# Mutating a minibinder against a bacterial CIA30 domain-containing protein

The target was a bacterial NADH:ubiquinone oxidoreductase intermediate-associated protein 30 (CIA30) domain-containing protein.

Target sequence: MVSSRQRYSSRLTVFKSIFILFSIFSVNTSSMVIDNLNDVRANWSAISDQVMGGISEVNFYEMEEDGQKFYRLEGNVSTENNGGFIQSRVGLNIKAKDFNGIRIKVRGNNNEYFVHLRAPRMLPWNYYYAEFYASSDWEIIDIPLSSFKYSRNQNDNLNSKVIRSIGIVAYGKDFSAQLDLANIELY

Starting binder: QPLSPEDQERLERLVAGIREFFRRRGRNVSDESIRQAAREVLEYIQETGGNTEEVLEAFRKELAR

Predicted starting complex, target first:
């Protein structure tokens, strides 16, 4: 009888400790709007693979349809000349450890796109990346920071980094890109 | 925003090196694209204090991949 109660009490104590620890980790998340097409605007720069000798063409501009403001990233992506990307990118200065992920409101042309992140003192051709799918309908997509991979064969932990830029990217094949972005934030 | 005289010099060296790399490979790359690439490399040099010629060589090696 006493032995069973002690074991039950020990198991209950461990369970409560695990539950408390799990709750503490859940409570300390931040959020930050990067660009909502309204009162918070970032300075976007359009870039194509022509900086590396490619032939892709990029356009990036603001539009409004049905009362929804958005940016459109569009152009022909060509893998010719070892190219294969277009993007638009904004500078940041935030600690990755303060957030859980990237939240975007997007629609596109039923294709895959990427978010790229860069840290300080990275060579211009290195980045962290995560893929997402953009259907023809407006969707809110959450991309966890833990899902980002590094562009090289090196283990590198994004969580310990400052994020110095975020980009929306069409990459990796010949296609007509069309990606509309109505909101981007950190959650 | 105007660059310092030193950074303007670095930028022009980067432009020249990148232009020559593409010329030798027979690539017809616009002056605008060459300057954009040079600005990306210059930003790295500004952040790290790196040597302009060494970073330009790393960029050339990456372009040759």
């Amino acid at each position: 009888m006493v032995s069973s109660r002690q074991r039950y009490s020990s198991r209950l104590t461990v369970f409560k400790s695990i539950f408390i620890l799990f709750s503490i980790f859940s409570v300390n998340t931040s959020s930050m709007v990067i660009d909502n097409l309204n009162d918070v605007r970032a300075n976007w720069s359009a870039i194509s693979d022509q900086v590396m000798g490619g032939i892709s063409e990029v356009n990036f501009y603001e539009m409004e349809e049905d009362g929804q403001k958005f940016y459109r990233l569009e152009g022909n992506v060509s893998t010719e000349n070892n190219g294969g990307f277009i993007q638009s990118r904004v500078g940041l200065n935030i600690k990755a450890k303060d957030f859980n992920g990237i939240r975007i409101k997007v629609r596109g042309n039923n294709n895959e796109y990427f978010v790229h992140l860069r840290a300080p003192r990275m060579l211009p051709w290195n980045y962290y990346y995560a893929e997402f799918y953009a259907s023809s309908d407006w969707e809110i997509i959450d991309i966890p920071l833990s899902s980002f991979k590094y562009s090289r064969n090196q283990n590198d932990n994004l969580n310990s980094k400052v994020i110095r830029s975020i980009g929306i990217v069409a990459y990796g094949k010949d296609f007509s890109a069309q990606l509309d972005l109505a909101n981007i934030e950190l959650y | 925003q105007p660059l310092s005289p030193e950074d303007q010099e670095r930028l022009e060296r980067l432009v020249a090196g990148i232009r020559e790399f593409f010329r030798r490979r027979g690539r017809n790359v616009s002056d605008e694209s060459i300057r954009q690439a040079a600005r990306e490399v210059l930003e790295y040099i500004q952040e790290t204090g790196g040597n302009t010629e060494e970073v330009l060589e790393a960029f050339r090696k990456e372009l040759a991949r």

All structures and outcomes here were computed, and none was checked by experiment.

## 1. R27->Q + E40->R

The starting binder was the first reference, the design each candidate had to beat. Its loop residue R27 lay against target N81, while E40 in helix 2 formed a salt bridge with target R89 and touched P124.

Predicted binding was reduced, and both mutations were dropped. No reliable pose emerged. Placing arginine opposite target R89 plausibly turned attraction into repulsion, although R27->Q may also have contributed.

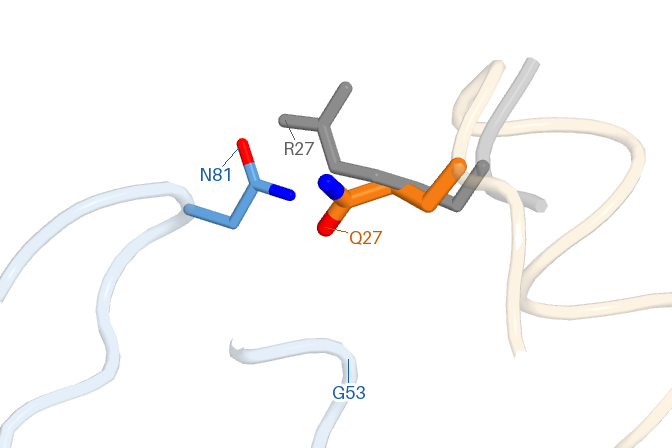
R27->Q, overlaid on the reference pose near target G53 and N81, with the old side chain gray, the new one orange and target residues blue. The close-ups each come from a single predicted structure, whose polar contacts are dashed; some don't hold up in repeat predictions, and the text doesn't count them.

## 2. Q36->A + F59->L

Binder Q36 in helix 2 rested on target V51, and F59 in helix 3 on target W125.

This pair sharply reduced predicted binding and was discarded. The binder could not be placed with confidence. Shrinking two side chains that met nonpolar target residues may have removed too much packing.

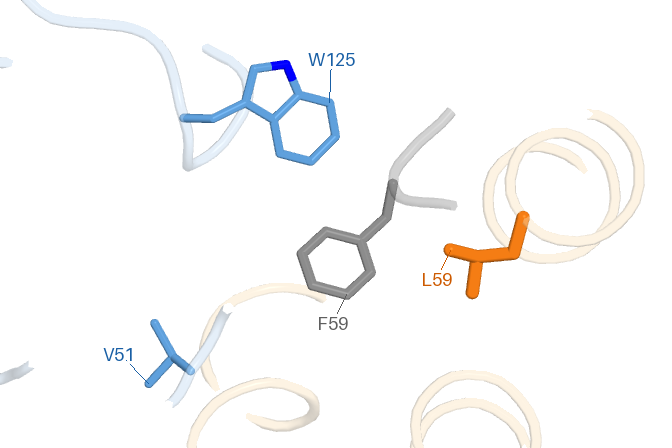
F59->L, overlaid on the reference pose beside target V51 and W125.

## 3. Q36->V

This candidate changed only Q36, the binder glutamine against target V51.

Predicted binding improved, making it the new reference. V36 touched the same target valine, and a branched hydrocarbon probably suited that nonpolar neighbor better than a polar amide.

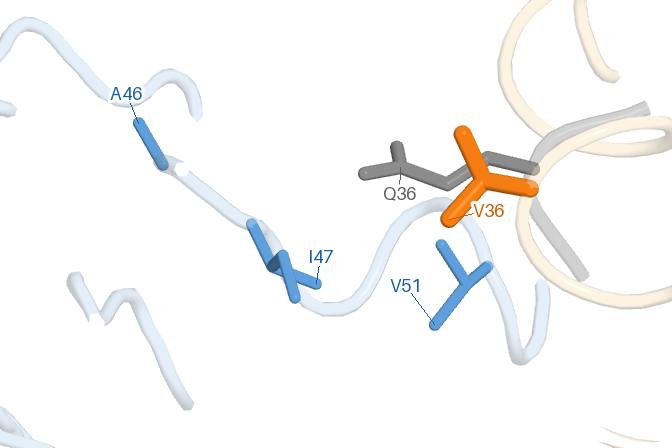
Q36->V with target A46, I47 and V51.

## 4. F59->Y

In the reference, binder F59 contacted target M52 and W125.

Adding a hydroxyl reduced predicted binding, so phenylalanine stayed. Y59 kept target W125 and hydrogen-bonded to the V51 backbone but lost M52, while binder A58 lost target W125. The new bond apparently did not repay the disturbed packing.

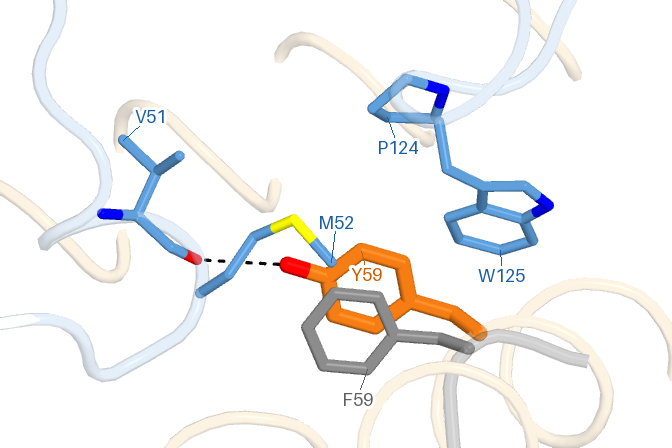
F59->Y among target V51, M52, P124 and W125.

## 5. S33->A

Binder S33 in helix 2 sat against target Q50.

Predicted binding was essentially unchanged, and serine was retained. A33 still touched target Q50, suggesting that the hydroxyl had contributed little.

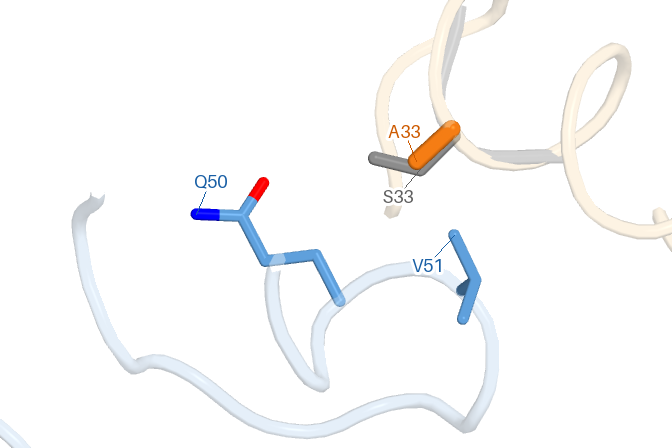
S33->A beside target Q50 and V51.

## 6. R25->N + Y44->W

Binder R25 in helix 1 only grazed target N82, whereas Y44 in helix 2 lay along target R121, M122 and L123.

A large reduction in predicted binding ruled this candidate out. Its pose was uncertain. The bulkier tryptophan may have fitted poorly against that target loop, but neither mutation was tested alone.

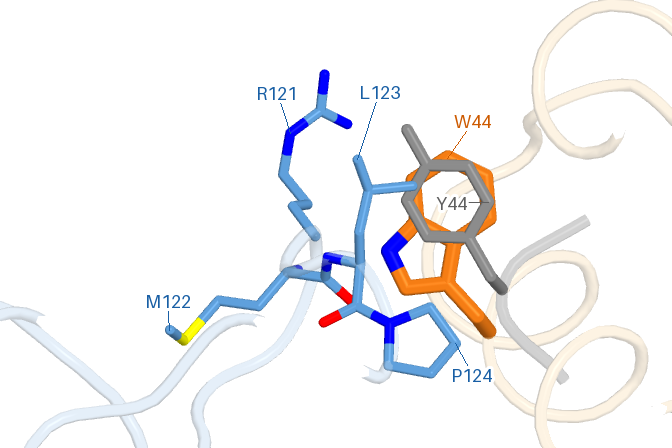
Y44->W with target R121, M122, L123 and P124.

## 7. V36->A + E40->S

Binder V36 contacted target V51. Its helix 2 neighbor E40 formed salt bridges with target R89 and R118 and touched P124.

Predicted binding was greatly reduced, and the reference stood. No dependable pose was found. The candidate gave up both nonpolar bulk and a charge matched to two arginines, and either loss could have mattered.

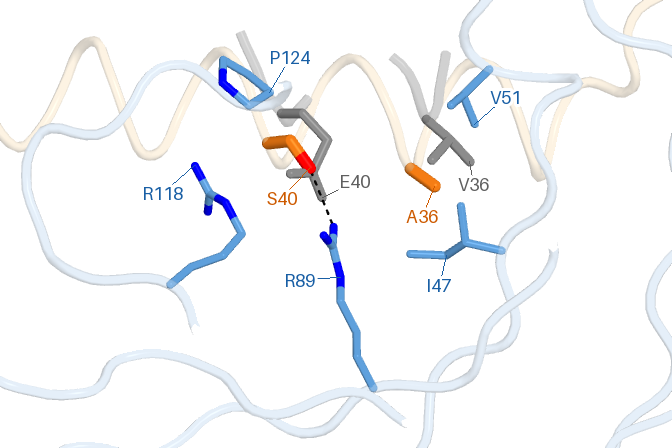
V36->A + E40->S with target I47, V51, R89, R118 and P124.

## 8. V41->L

Binder V41 in helix 2 scarcely reached target P124.

Leucine improved predicted binding and entered the reference. L41 packed against both target P124 and W125, although binder F59 lost target M52. The longer nonpolar side chain probably filled space that valine had left open.

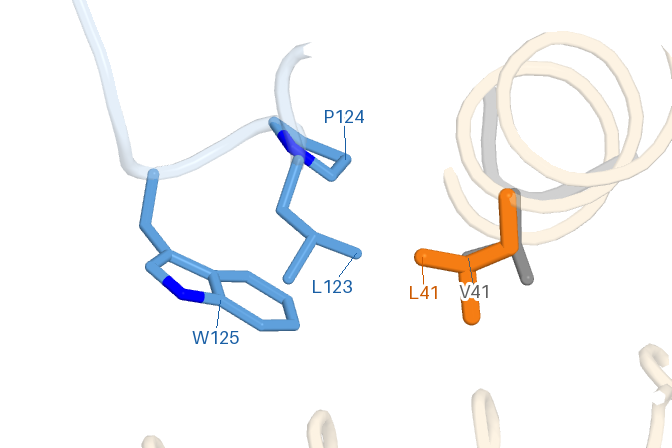
V41->L near target L123, P124 and W125.

## 9. E47->Y

Binder E47 in helix 2 touched target P120 and R121, hydrogen-bonded to the R121 backbone and formed a salt bridge with R164.

The mutation was rejected because predicted binding was strongly reduced. Y47 touched both target arginines and hydrogen-bonded to R164, but the salt bridge, backbone bond and P120 contact disappeared. Binder E40 regained a salt bridge with target R118, yet this apparently could not replace an acid at position 47.

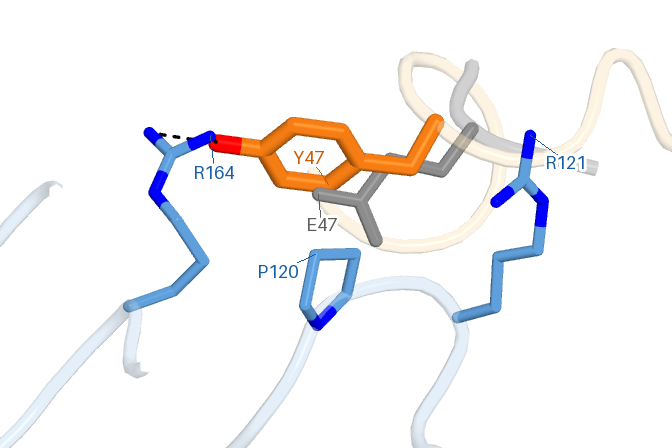
E47->Y with target P120, R121 and R164.

## 10. F59->L

This mutation returned on its own, with binder F59 resting on target W125.

Predicted binding was reduced, and F59 remained. L59 touched target M52 and W125, and binder E40 again bridged to target R118, but binder A37 lost target V51. A flat aromatic ring may fit the tryptophan better than leucine does, provided it lacks tyrosine's hydroxyl.

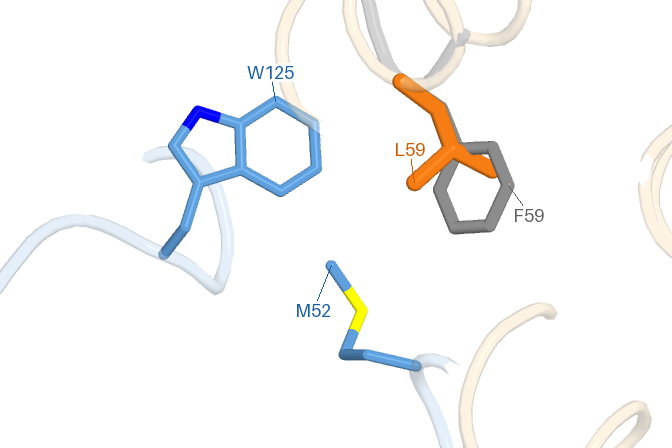
F59->L beside target M52 and W125.

## 11. S33->H + E47->D

Binder S33 touched target Q50, while E47 engaged target P120, R121 and R164.

Together these mutations improved predicted binding, and both were kept. H33 hydrogen-bonded to target Q50 and extended its packing to V51. D47 preserved the glutamate's interactions, including the salt bridge, and added a hydrogen bond from its own backbone to target R121. Either the longer reach at 33 or the shorter acid at 47 could explain the gain.

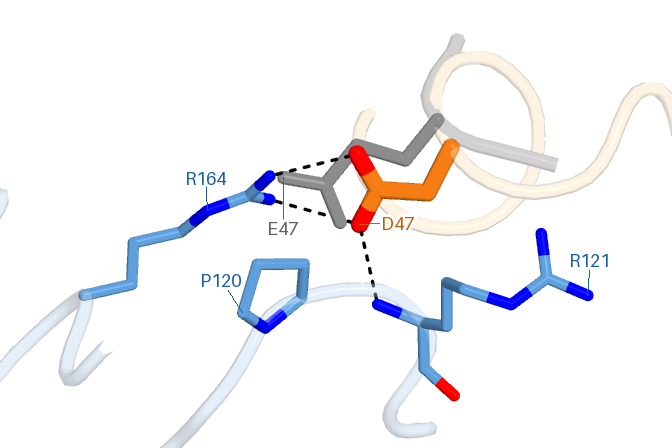
E47->D with target P120, R121 and R164.

## 12. E62->Y + R65->Q

In helix 3, binder E62 touched target W125 and formed a salt bridge with R152. The binder's terminal R65 made a backbone hydrogen bond to target N82 and lay near the like-charged R152.

The candidate left predicted binding about level and was not adopted. Y62 packed against target M52 and W125 without the salt bridge, and Q65 only brushed target N82. Extra packing and relief of repulsion may have offset the lost polar bonds.

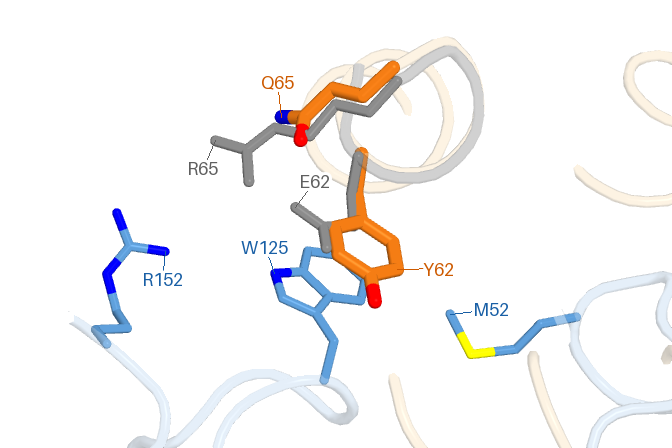
E62->Y + R65->Q near target M52, W125 and R152.

## 13. E32->F + A58->K

Binder E32 in helix 2 had no consistent target contact, and A58 in helix 3 touched target W125.

With predicted binding improved, this became the reference. F32 only skimmed target A46 and I47, as K58 did target L123 and W125. Elsewhere, binder V29 and S30 engaged target Q50 and binder H33 reached target I47, while binder A37 lost target V51 and binder E43 lost target R164. The binder may have settled differently, but these contacts did not clearly explain the gain.

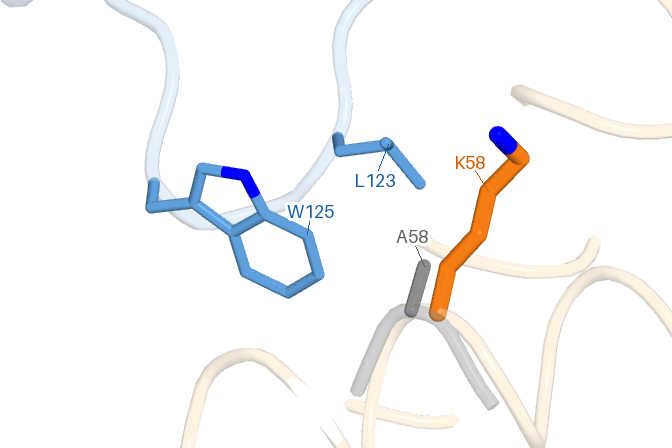
A58->K beside target L123 and W125.

## 14. R65->K

The binder's terminal R65 now made only slight contact with target N82.

Lysine made no appreciable difference to predicted binding, so the reference was retained. K65 formed a backbone hydrogen bond to target N82. Keeping the same charge at the interface's edge probably changed little.

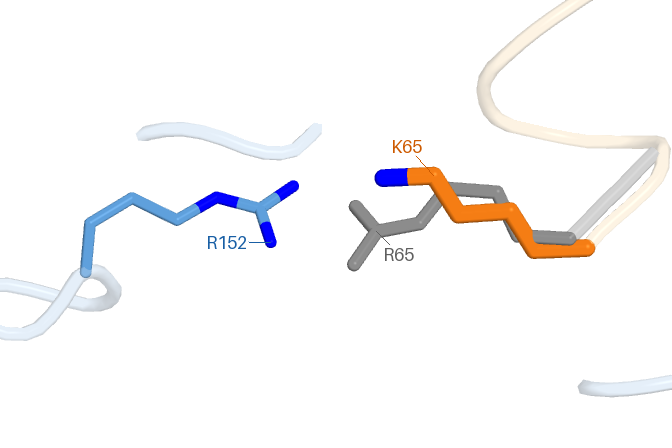
R65->K near target R152.

## 15. D47->Y + E62->V

Binder D47 engaged target P120 and R121 and formed a salt bridge with R164. Binder E62 touched target W125 and bridged to R152.

Predicted binding suffered a large reduction, and both acids stayed. Y47 retained contact with target P120 and R121 and hydrogen-bonded to R164, while V62 kept only target W125. Both salt bridges vanished, though binder E43 formed one with target R164, and binder L63 lost target W125. Candidate 9 suggested that tyrosine at 47 caused much of the loss.

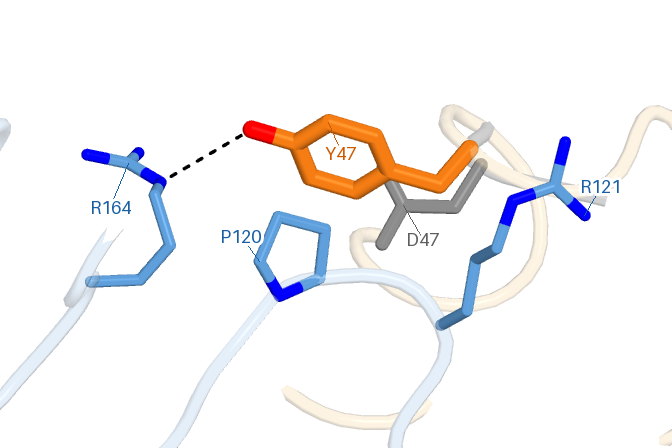
D47->Y with target P120, R121 and R164.

## 16. L63->A + R65->K

Binder L63 in helix 3 lay against target M52 and W125, and R65 grazed target N82.

The pair improved predicted binding and was carried forward. A63 barely reached target M52, and K65 barely reached target N82. Binder A37, E40 and L41 regained target V51, R118 and W125, respectively, while binder H33 lost target I47. Since R65->K alone had been neutral, L63->A was the likelier cause, perhaps because less bulk let helix 2 seat better.

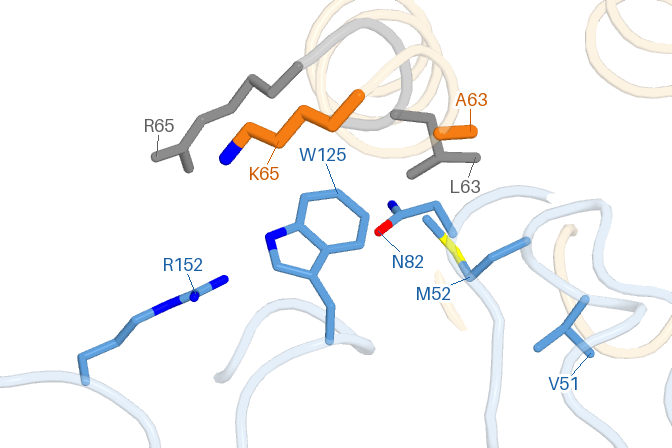
L63->A + R65->K with target V51, M52, N82, W125 and R152.

## 17. L41->K

Binder L41 was packed against target P124 and W125.

Lysine drastically reduced predicted binding, so leucine was kept. No trustworthy pose remained. Burying a charge against these largely nonpolar rings was probably costly.

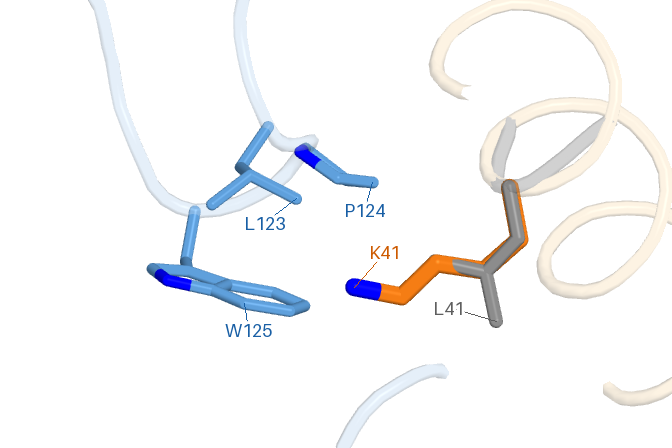
L41->K, overlaid on the reference pose near target L123, P124 and W125.

## The best design

Candidate 16 was best overall, with a confidently modelled interface and predicted binding greatly improved over the start. It carried E32->F + S33->H + Q36->V + V41->L + E47->D + A58->K + L63->A + R65->K.

Final binder: QPLSPEDQERLERLVAGIREFFRRRGRNVSDFHIRVAARELLEYIQDTGGNTEEVLEKFRKEAAK

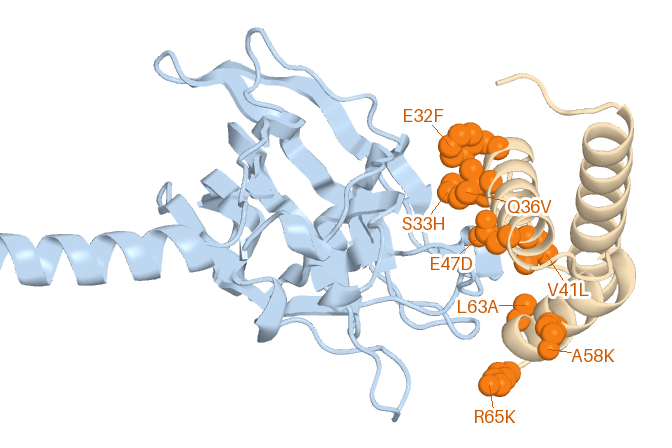
The final complex, with the target pale blue, the binder pale orange and side chains differing from the start as orange spheres.

## What this target wants

The predictions favored well-fitted nonpolar side chains, with acids facing the target's arginines. The clearest packing preferences were binder V36 against target I47 and V51, L41 against target P124 and W125, and F59 against target M52 and W125. Lysine at 41 and leucine or tyrosine at 59 were disfavored.

Binder position 47 preferred an acid to tyrosine opposite target R164. Binder E40, facing target R89 and R118, and Y44, along target R121 to L123, also appeared worth preserving, although both were changed only in pairs. Binder E62 paired with target R152 but seemed more replaceable.

Binder H33, against target S48, Q50 and V51, arrived in a favorable pair, as did F32 and K58, so their individual value remained uncertain. A small residue appeared to suit position 63, and 65 tolerated lysine. Above all, the predictions favored avoiding charge against the nonpolar patch and keeping the acids on helix 2.